# Designing a nanobody against the addiction module toxin RelE

The target is the addiction module toxin RelE from Bacteria candidate phyla: MPLDSSYSIVVDKKFHKYIEKNLPQQLKKVFDRKLGYLSENPSHPSLNTNPYNVSNKTLKYLGVDAVYEFYINRGFRCIFYVIRAKKQIILAFVGNHEDVKRRFG

The starting nanobody, numbered sequentially along its chain, is: QVQLQESGGGLVQAGGSLRLSCAASGYPLFAYAVGWYRQAPGKEREFVAAIDTGGDTDYADSVKGRFTISRDNAKNTVYLQMNSLKPEDTAVYYCAAESLVYPGEIYWGQGTQVTVSS

Folding the sequences together gives this model.
């Protein structure tokens, strides 16, 4: 079921650290624009939002229903979690392909 | 650019309560840490309360236990619940938002007057 604008967005406590650590300065303007699109519609075409496959064990550990990603650009992406009962999106991580793979496998 | 509009100020008797709202437009507030500040005539603007993007709160000692900051990202609004008001709480109250993506970029509202009569 596609995500829609009824979902509220919150930010994980450590998310700002991943922006600082992993997001190049020149991508901050693009990322800021993409956050605006996410707020309008998590399925906004410019986001290229897709499910990110993680194990059921990982979902249980995180306490969430699903993990998604959207592209900042070709090389960088933002990971968010979904809790469907709360209609909630949690911004969780940002990084390049290797960063994401290291964190989520 | 985010634009902030405070509301909910007014005249209230000592011991009373008010709830201030800081409504954001032009950009989603979930991407901002939000603070309340106040300025009495002839005094410098002082910190009152803040709520970061992750929901952690901080308060000035003078308001702890009496004021509560909260955020409702779905309504694009941050609130300041002010209880047990005292005459020394009389001030213009401002909300300010600091960007998550660009730390140090701060946007201010225009302020709302709170007057506490004895």
């Amino acid at each position: 079921m596609p995500l829609d604008s009824s979902y509220s967005i919150v930010v994980d406590k450590k998310f700002h650290k991943y922006i600082e650590k992993n997001l190049p300065q020149q991508l901050k303007k693009v990322f800021d624009r993409k956050l605006g699109y996410l707020s309008e519609n998590p399925s906004h075409p410019s986001l290229n939002t897709n499910p990110y496959n993680v194990s059921n064990k990982t979902l249980k550990y995180l306490g969430v229903d699903a993990v998604y990603e959207f592209y900042i650009n070709r090389g960088f992406r933002c990971i968010f979690y979904v809790i469907r009962a709360k209609k909630q999106i949690i911004l969780a991580f940002v990084g390049n392909h290797e960063d994401v793979k290291r964190r989520f496998g | 650019q985010v634009q902030l509009q405070e509301s909910g100020g007014g005249l209230v008797q000592a011991g009373g309560s008010l709830r201030l709202s800081c409504a954001a437009s032009g950009y989603p507030l979930f991407a901002y840490a939000v603070g309340w500040y106040r300025q009495a005539p002839g005094k410098e603007r002082e910190f009152v309360a803040a709520i970061d993007t992750g929901g952690d709160t901080d308060y000035a000692d003078s308001v702890k236990g009496r004021f509560t900051i909260s955020r409702d990202n779905a309504k694009n609004t941050v609130y300041l619940q002010m209880n047990s008001l005292k005459p020394e709480d009389t001030a213009v109250y401002y909300c300010a938002a600091e960007s998550l993506v660009y730390p140090g970029e701060i946007y201010w509202g225009q302020g709302t007057q709170v007057t506490v009569s004895s």

Every structure and binding effect below is a model's plausible estimate, and none has been measured.

## CDR1 and CDR3 around target Asp32

Variant 1 carries the swaps p.Tyr27Pro + p.Pro28Ile + p.Thr53Ile. In the starting binder, Tyr27 rests on target Asp32 and hydrogen-bonds to its side chain and backbone, Pro28 lies against target Gly36 and Ser39, and Thr53 meets target Val11.

Computed binding goes down sharply, and the model cannot place the binder reliably. Proline lacks both the hydroxyl and the reach of tyrosine, which may account for part of the loss. The starting design remains the parent sequence, the best so far and the one on which the next variant is built.

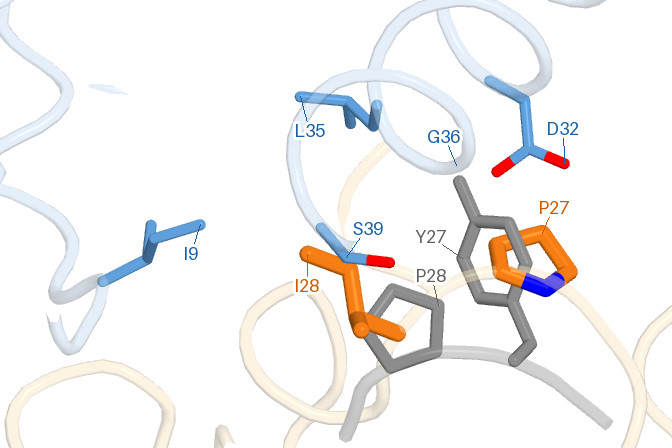
Swaps p.Tyr27Pro + p.Pro28Ile near target Asp32, Gly36 and Ser39, with old side chains gray, new ones orange and target residues blue. Only one of the repeated predictions is pictured each time, with dashes for its possible hydrogen bonds; only those that persist from model to model count as bonds in the text.

Variant 2 is p.Gly54Phe + p.Asp56Ser + p.Tyr102Glu. Binder Gly54 grazes target Val11 and Lys13, Asp56 forms a salt bridge with that lysine, and Tyr102 leans on target Lys28 and Asp32 while hydrogen-bonding to the backbone of target Lys29.

The calculation strongly disfavors this set and gives no dependable geometry. Plausibly, Glu102 brings a repelling charge toward target Asp32, while Ser56 cannot keep the salt bridge.

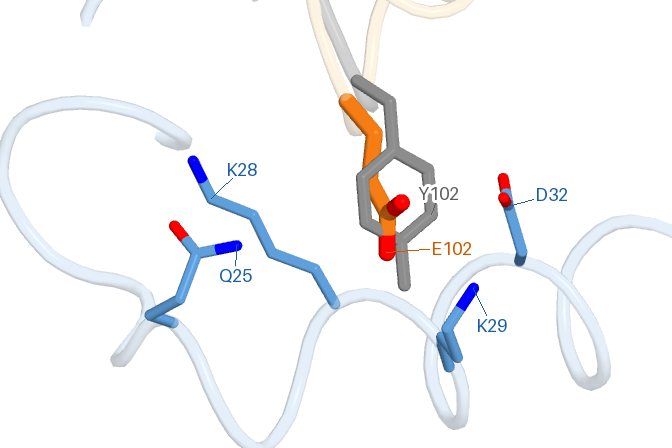
The p.Tyr102Glu swap beside target Lys28, Lys29 and Asp32.

In variant 3, p.Gly54Asp + p.Leu100His + p.Tyr102Ile, positions 54 and 102 change together with binder Leu100, which nestles among target Val11, Phe15, His16 and Ile19.

The modelled interaction gets much weaker, leaving the new contacts uncertain. A polar histidine probably suits this largely nonpolar patch poorly, although either companion swap could contribute.

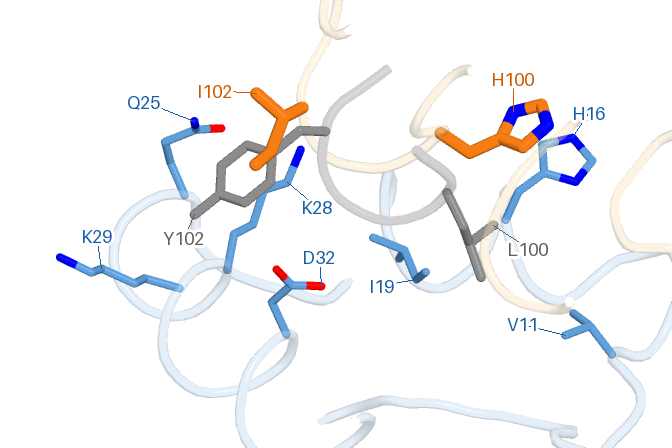
Swaps p.Leu100His + p.Tyr102Ile overlaid on the parent's pose, near target Val11, Ile19, Lys28 and Asp32.

Variant 4 combines p.Pro28Tyr + p.Phe30Leu + p.Val101Asp. Binder Pro28 sits on target Gly36 and Ser39, and Phe30 covers target Ile9, Leu35 and Leu91. Binder Val101 touches target Phe31 and Lys28, with a hydrogen bond from its own backbone to the lysine.

It is predicted to bind far more weakly, with no trustworthy placement. Pressing a carboxylate against target Phe31 would cost it favorable contact with water, and Leu30 offers less surface than the ring it replaces.

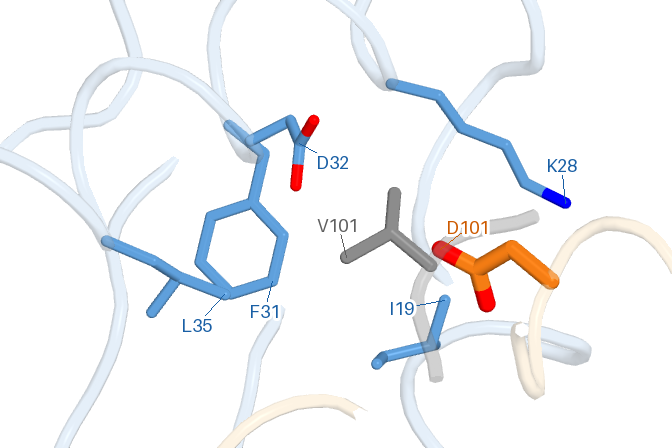
The p.Val101Asp swap overlaid on the parent's pose, near target Ile19, Lys28 and Phe31.

## Positions outside the contact surface

Variant 5 introduces p.Tyr32Phe + p.Val34Met + p.Asp58Glu at binder positions that make no persistent contact with the target.

Computed binding stays about the same, and the swaps are not kept. The new side chains also stay clear of the target, although binder Phe30 picks up target Ser39. These conservative changes seem to be tolerated because they leave the contact surface largely alone.

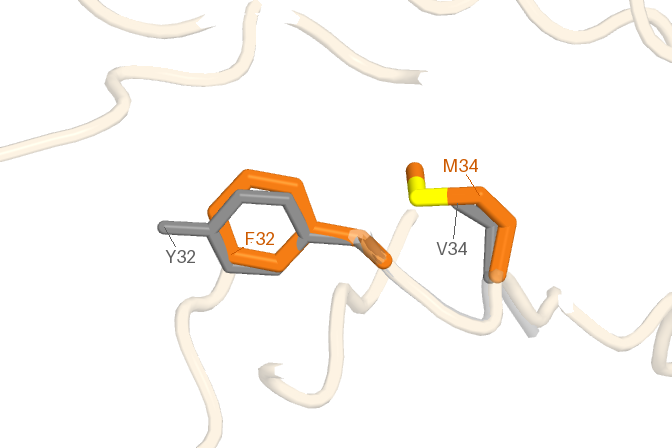
Swaps p.Tyr32Phe + p.Val34Met, with no target residue near enough to draw.

## The nonpolar surface under binder Phe30 and Leu100

Variant 6, p.Phe30Tyr + p.Leu100Met + p.Tyr102Pro, alters the ring on target Ile9, Leu35 and Leu91, the leucine beside target Phe15, and the tyrosine on target Lys28 and Asp32.

A large drop in computed binding follows, and the complex is poorly defined. The first two swaps look mild, but a hydroxyl may be unwelcome among aliphatic side chains. Pro102 also removes an aromatic ring and could distort CDR3.

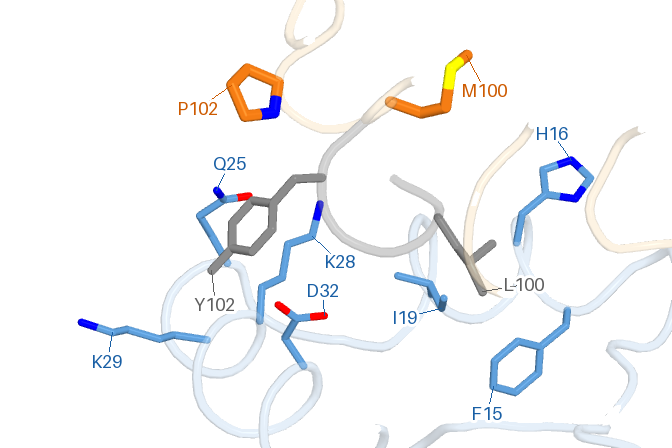
Swaps p.Leu100Met + p.Tyr102Pro overlaid on the parent's pose, near target Phe15, Ile19, Lys28 and Asp32.

With p.Pro28Glu + p.Phe30Leu + p.Leu100Asp, variant 7 replaces the proline on target Gly36 and Ser39, the ring on target Ile9, and the leucine against target Val11 and Ile19.

It is heavily disfavored by the calculation, which finds no convincing arrangement. Asp100 is a reasonable suspect, since a mostly nonpolar surface offers little compensation for burying a charge.

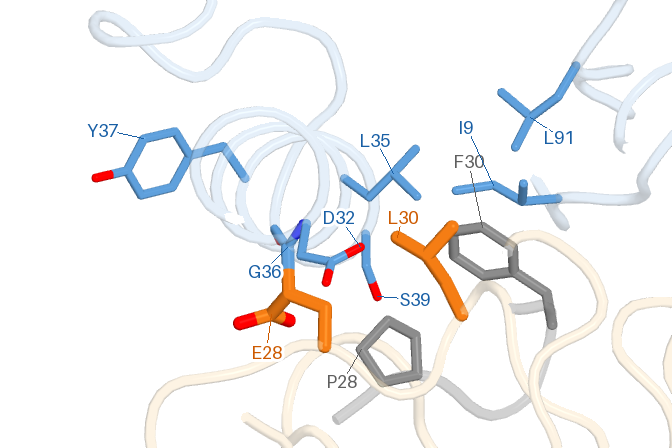
Swaps p.Pro28Glu + p.Phe30Leu near target Ile9, Leu35, Gly36 and Ser39.

Variant 8 is p.Phe30Tyr + p.Val101Leu + p.Tyr102Lys. In the parent sequence, Phe30 lies on target Leu35 and its nonpolar neighbors, while Val101 and Tyr102 both touch target Lys28.

The modelled interaction weakens greatly, and new contacts cannot be assigned. Lys102 might repel target Lys28 and Lys29, adding to any cost of enlarging the other two side chains.

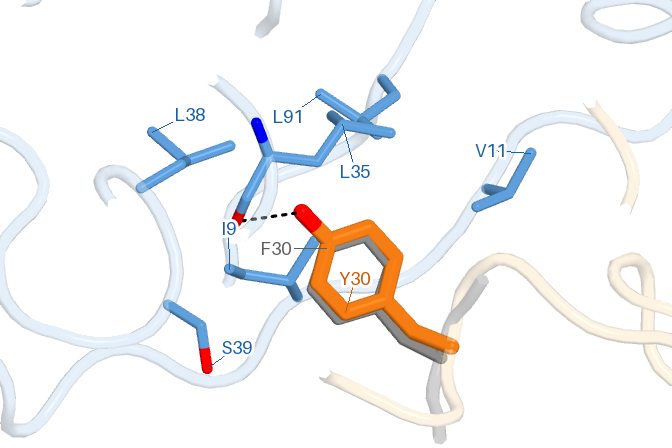
The p.Phe30Tyr swap among target Ile9, Leu35, Leu38 and Leu91.

Variant 9 brings together p.Ala31Asn + p.Asp56Tyr + p.Leu100Asn. Binder Ala31 just brushes target Leu35, Asp56 pairs with target Lys13, and Leu100 occupies the patch around target Phe15.

Computed binding falls steeply, with no reliable bound structure. Both asparagines would put polar amides against nonpolar surface, a likely penalty, and the salt bridge is no longer possible.

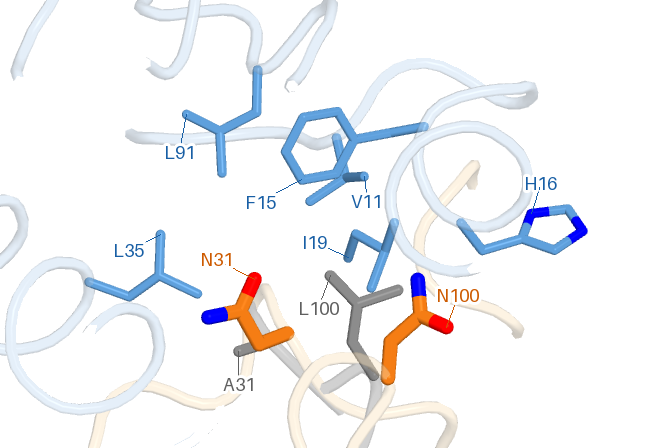
Swaps p.Ala31Asn + p.Leu100Asn overlaid on the parent's pose, near target Val11, Phe15, Ile19 and Leu35.

In variant 10, p.Thr53Val + p.Leu100Gln + p.Tyr102Phe, the first two swaps replace residues touching target Val11. The third takes the hydroxyl from the tyrosine that bonds to the backbone of target Lys29.

Much weaker binding is predicted, and the binder's position is uncertain. Because the other swaps nearly preserve shape, suspicion falls on polar Gln100, though the lost hydroxyls may matter too.

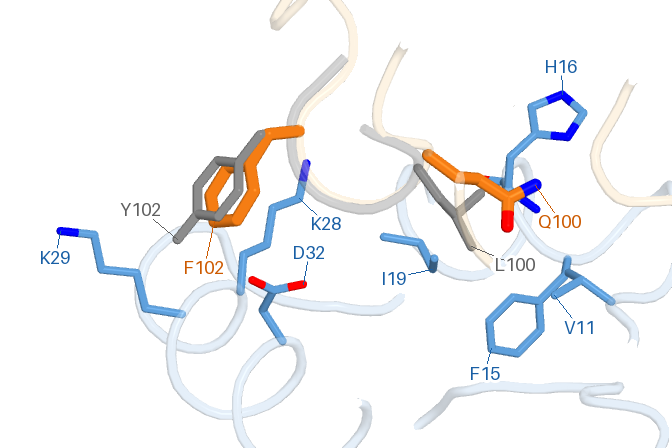
Swaps p.Leu100Gln + p.Tyr102Phe near target Val11, Phe15, Lys29 and Asp32.

Variant 11 carries p.Tyr27Ser + p.Phe30His + p.Asp56Asn, changing the binder's partners for target Asp32, Ile9 and Lys13, respectively.

The calculation disfavors it by a wide margin and settles on no clear complex. Serine is probably too short to stand in for tyrosine, and histidine keeps a ring at position 30 but makes it considerably more polar.

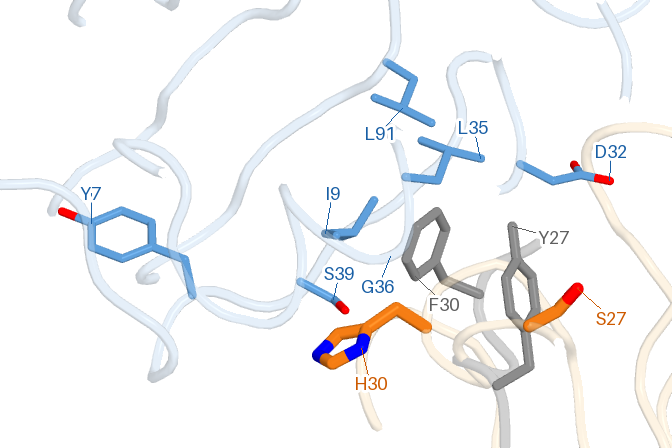
Swaps p.Tyr27Ser + p.Phe30His near target Ile9, Asp32, Leu35 and Leu91.

Variant 12, p.Tyr27Phe + p.Phe30Ile + p.Thr53Arg, revisits the CDR1 rings on target Asp32 and Ile9, along with the threonine on target Val11.

Again the modelled interaction gets far weaker, without interpretable contacts. Phe27 has no hydroxyl to offer, branched Ile30 may cover less surface, and Arg53 may crowd the target's strand. The starting design is still the parent sequence.

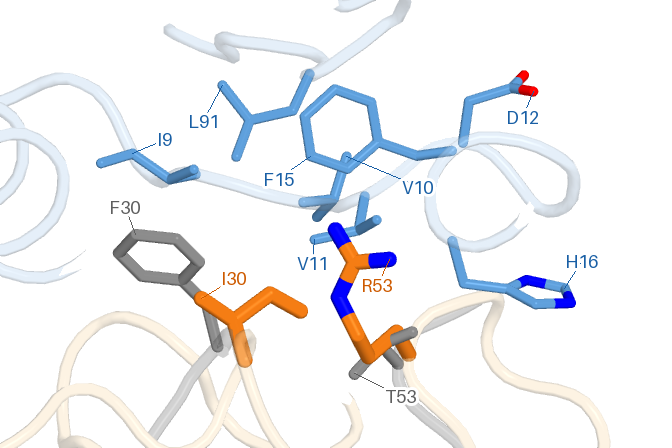
Swaps p.Phe30Ile + p.Thr53Arg overlaid on the parent's pose, near target Ile9, Val10, Val11 and Leu91.

## CDR2 and the target's strand

Variant 13 is p.Thr53Ser + p.Asp58Lys + p.Ile106Thr. Binder Thr53 rests against target Val11, whereas Asp58 and Ile106 have no lasting target contact.

Computed binding goes up, and this variant becomes the parent sequence with all three swaps. The binder shifts, so that Ser53 touches target Val10 and hydrogen-bonds to the backbone of target Val11. Binder Val101 gains target Phe15 and Ile19, and Phe30 trades target Leu91 for Ser39. Binder Tyr27 loses its bond to the target backbone, and Asp56 its salt bridge.

Removing threonine's methyl group may let CDR2 settle closer to the strand. Lys58 and Thr106 remain away from the target, but indirect contributions from them cannot be excluded.

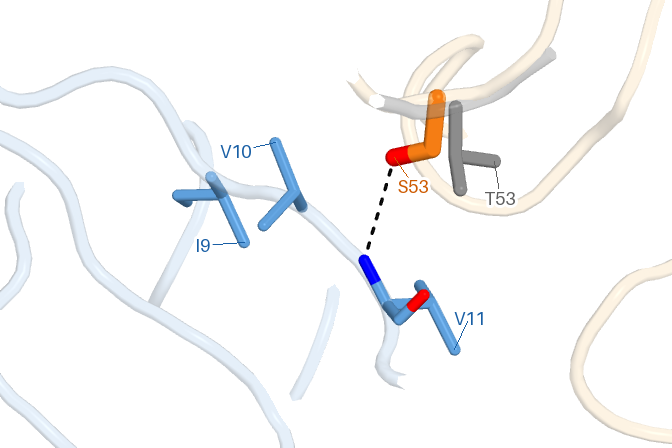
The p.Thr53Ser swap beside target Ile9, Val10 and Val11, with the old binder overlaid on the new pose.

Variant 14 adds p.Tyr32Phe + p.Gly54Asp + p.Glu105Arg. In the new parent sequence, Tyr32 has no regular target partner, Gly54 skims target Val10, and Glu105 forms a salt bridge with target Lys28.

This combination is predicted to bind much more weakly. Asp54 now touches target Lys13, neither Phe32 nor Arg105 engages the target, and binder Phe30 regains target Leu91. The lost salt bridge and the lost glycine are both candidate causes, which this variant cannot separate.

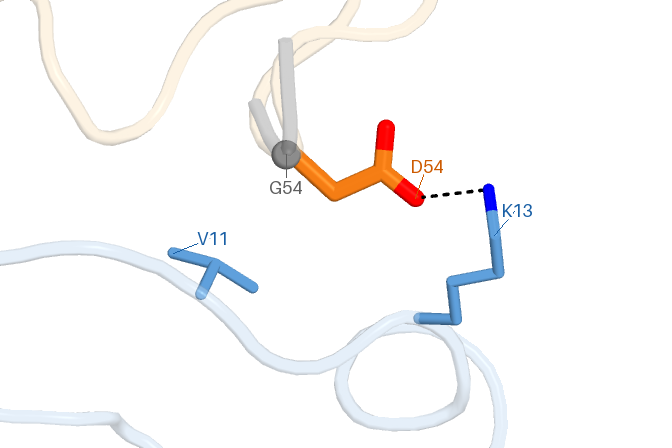
The p.Gly54Asp swap near target Val11 and Lys13, with the old binder overlaid on the new pose.

Variant 15, p.Val34Met + p.Gly54Asp + p.Glu105Arg, repeats the swaps beside target Val10 and Lys28, this time with a change at binder Val34, which lies off the interface.

Computed binding again goes far down, now without a credible placement. The shared pair of swaps is the likely source. Glycine can adopt backbone angles that are costly for most residues, so Asp54 might strain the CDR2 turn.

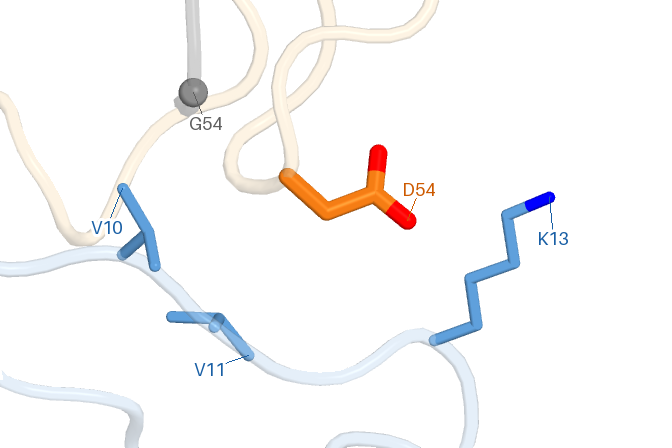
The p.Gly54Asp swap beside target Val10, Val11 and Lys13.

## CDR1 and the flank of CDR3

Variant 16 combines p.Tyr27Asn + p.Phe30Ile + p.Glu105Asp. Binder Tyr27 lies on target Asp32, Phe30 spans target Ile9, Val11, Leu35 and Ser39, and Glu105 pairs with target Lys28.

The calculation strongly disfavors the result. Asn27 and Asp105 lose steady contact, Ile30 retains only target Ile9 and Ser39, and binder Ser53 slips off target Val10. Each new side chain is shorter, suggesting that the binder can no longer reach enough of the surface.

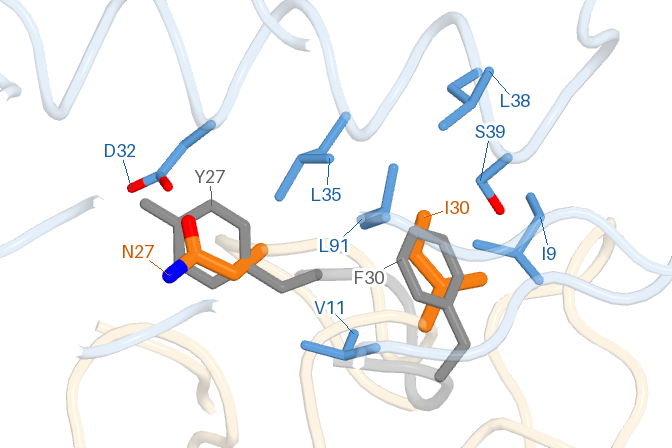
Swaps p.Tyr27Asn + p.Phe30Ile near target Ile9, Asp32, Leu35 and Ser39.

In variant 17, p.Phe30Ile + p.Leu100Phe + p.Pro103Thr, the same CDR1 swap accompanies changes to binder Leu100, which touches target Val11, and Pro103, which lies on target His16.

The modelled interaction becomes far weaker and its geometry doubtful. Beyond the loss of the ring at position 30, Phe100 may be too bulky, and Thr103 may loosen a loop that proline held in shape.

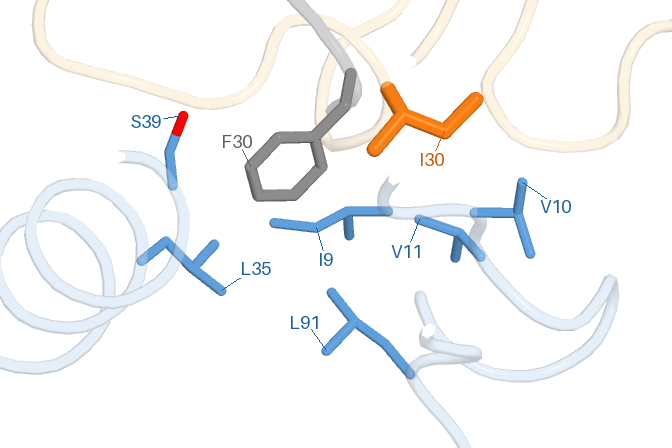
The p.Phe30Ile swap among target Ile9, Val11, Leu35 and Leu91.

Variant 18 is p.Tyr32Phe + p.Val34Met + p.Glu105Arg. Of the binder residues replaced, only Glu105 has a steady target partner, through its salt bridge to Lys28.

This variant is predicted to bind more tightly and becomes the parent sequence. None of the new side chains holds a target contact. Binder Phe30 recovers target Leu91 and Val101 leaves target Phe31, but these contacts do not clearly explain the gain.

Comparison is more informative. Phe32 and Met34 belonged to a neutral set in variant 5, hinting at a role for Arg105, albeit on a different parent. Variants 14 and 15 also carried Arg105, so their losses now point to Asp54 rather than the broken salt bridge.

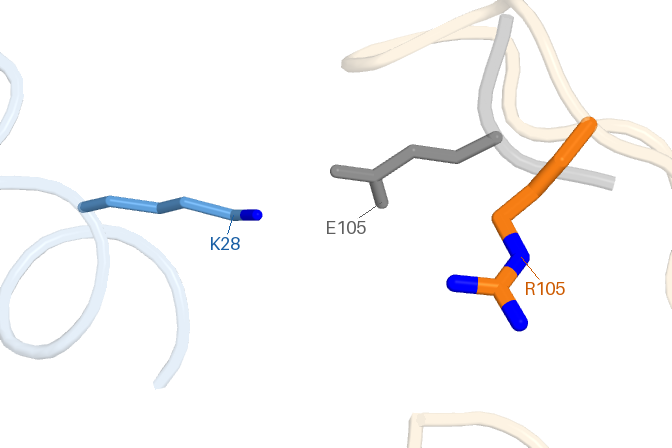
The p.Glu105Arg swap near target Lys28.

Variant 19 introduces p.Tyr27Val + p.Pro28Leu + p.Gly54Gln. Binder Tyr27 now lies against target Asp32 and Leu35 and hydrogen-bonds to the aspartate, Pro28 meets target Ser39, and Gly54 lightly contacts target Val10.

Computed binding goes down, and the parent sequence is retained. Leu28 reaches target Leu35 and Ser39, and Gln54 rests on target Val10. Binder Val101 regains target Phe31, and Tyr102 bonds to the backbone of target Lys28. However, Val27 makes no steady contact and Phe30 loses target Leu91. The added contacts apparently cannot repay these losses and that of the flexible glycine.

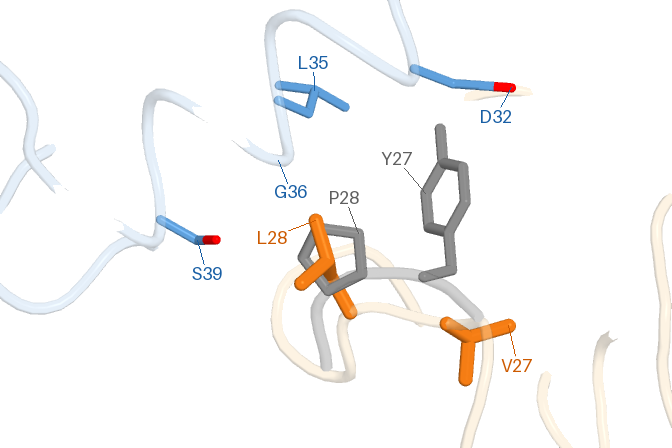
Swaps p.Tyr27Val + p.Pro28Leu near target Asp32, Leu35, Gly36 and Ser39.

## The whole interface

The best design is variant 18, predicted to bind far more tightly than the start. It carries p.Tyr32Phe + p.Val34Met + p.Thr53Ser + p.Asp58Lys + p.Glu105Arg + p.Ile106Thr.

Its sequence is: QVQLQESGGGLVQAGGSLRLSCAASGYPLFAFAMGWYRQAPGKEREFVAAIDSGGDTKYADSVKGRFTISRDNAKNTVYLQMNSLKPEDTAVYYCAAESLVYPGRTYWGQGTQVTVSS

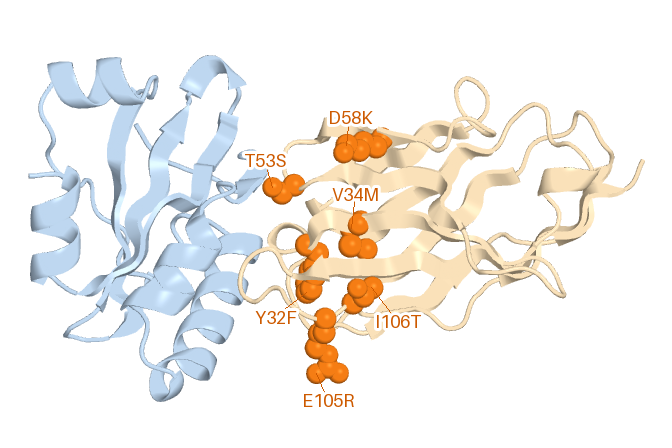
The final complex, with the target pale blue, the binder pale orange and side chains that differ from the start as orange spheres.

The predictions favor a binder that covers the nonpolar surface between RelE's helices and strands. In CDR1, this means phenylalanine at 30 on target Ile9, Leu35, Ser39 and Leu91, with proline at 28 beside target Ser39. In CDR3, it means aliphatic Leu100 on target Val11, Val101 on target Phe15 and Ile19, and Pro103 on target His16. Binder tyrosines at 27 and 102 combine ring packing with hydrogen bonds to target Asp32. Along the strand, small residues are favored, with binder Ser53 bonding to the backbone of target Val11 and glycine following it.

The calculation disfavors variants that shorten the aromatic contact residues, put polar or charged groups at binder positions 30, 100 or 101, or replace Gly54, although these preferences are inferred from grouped swaps. Salt bridges to target Lys13 and Lys28 appear dispensable. The predicted gains come from keeping the aromatic and aliphatic core intact while adjusting the residues around it.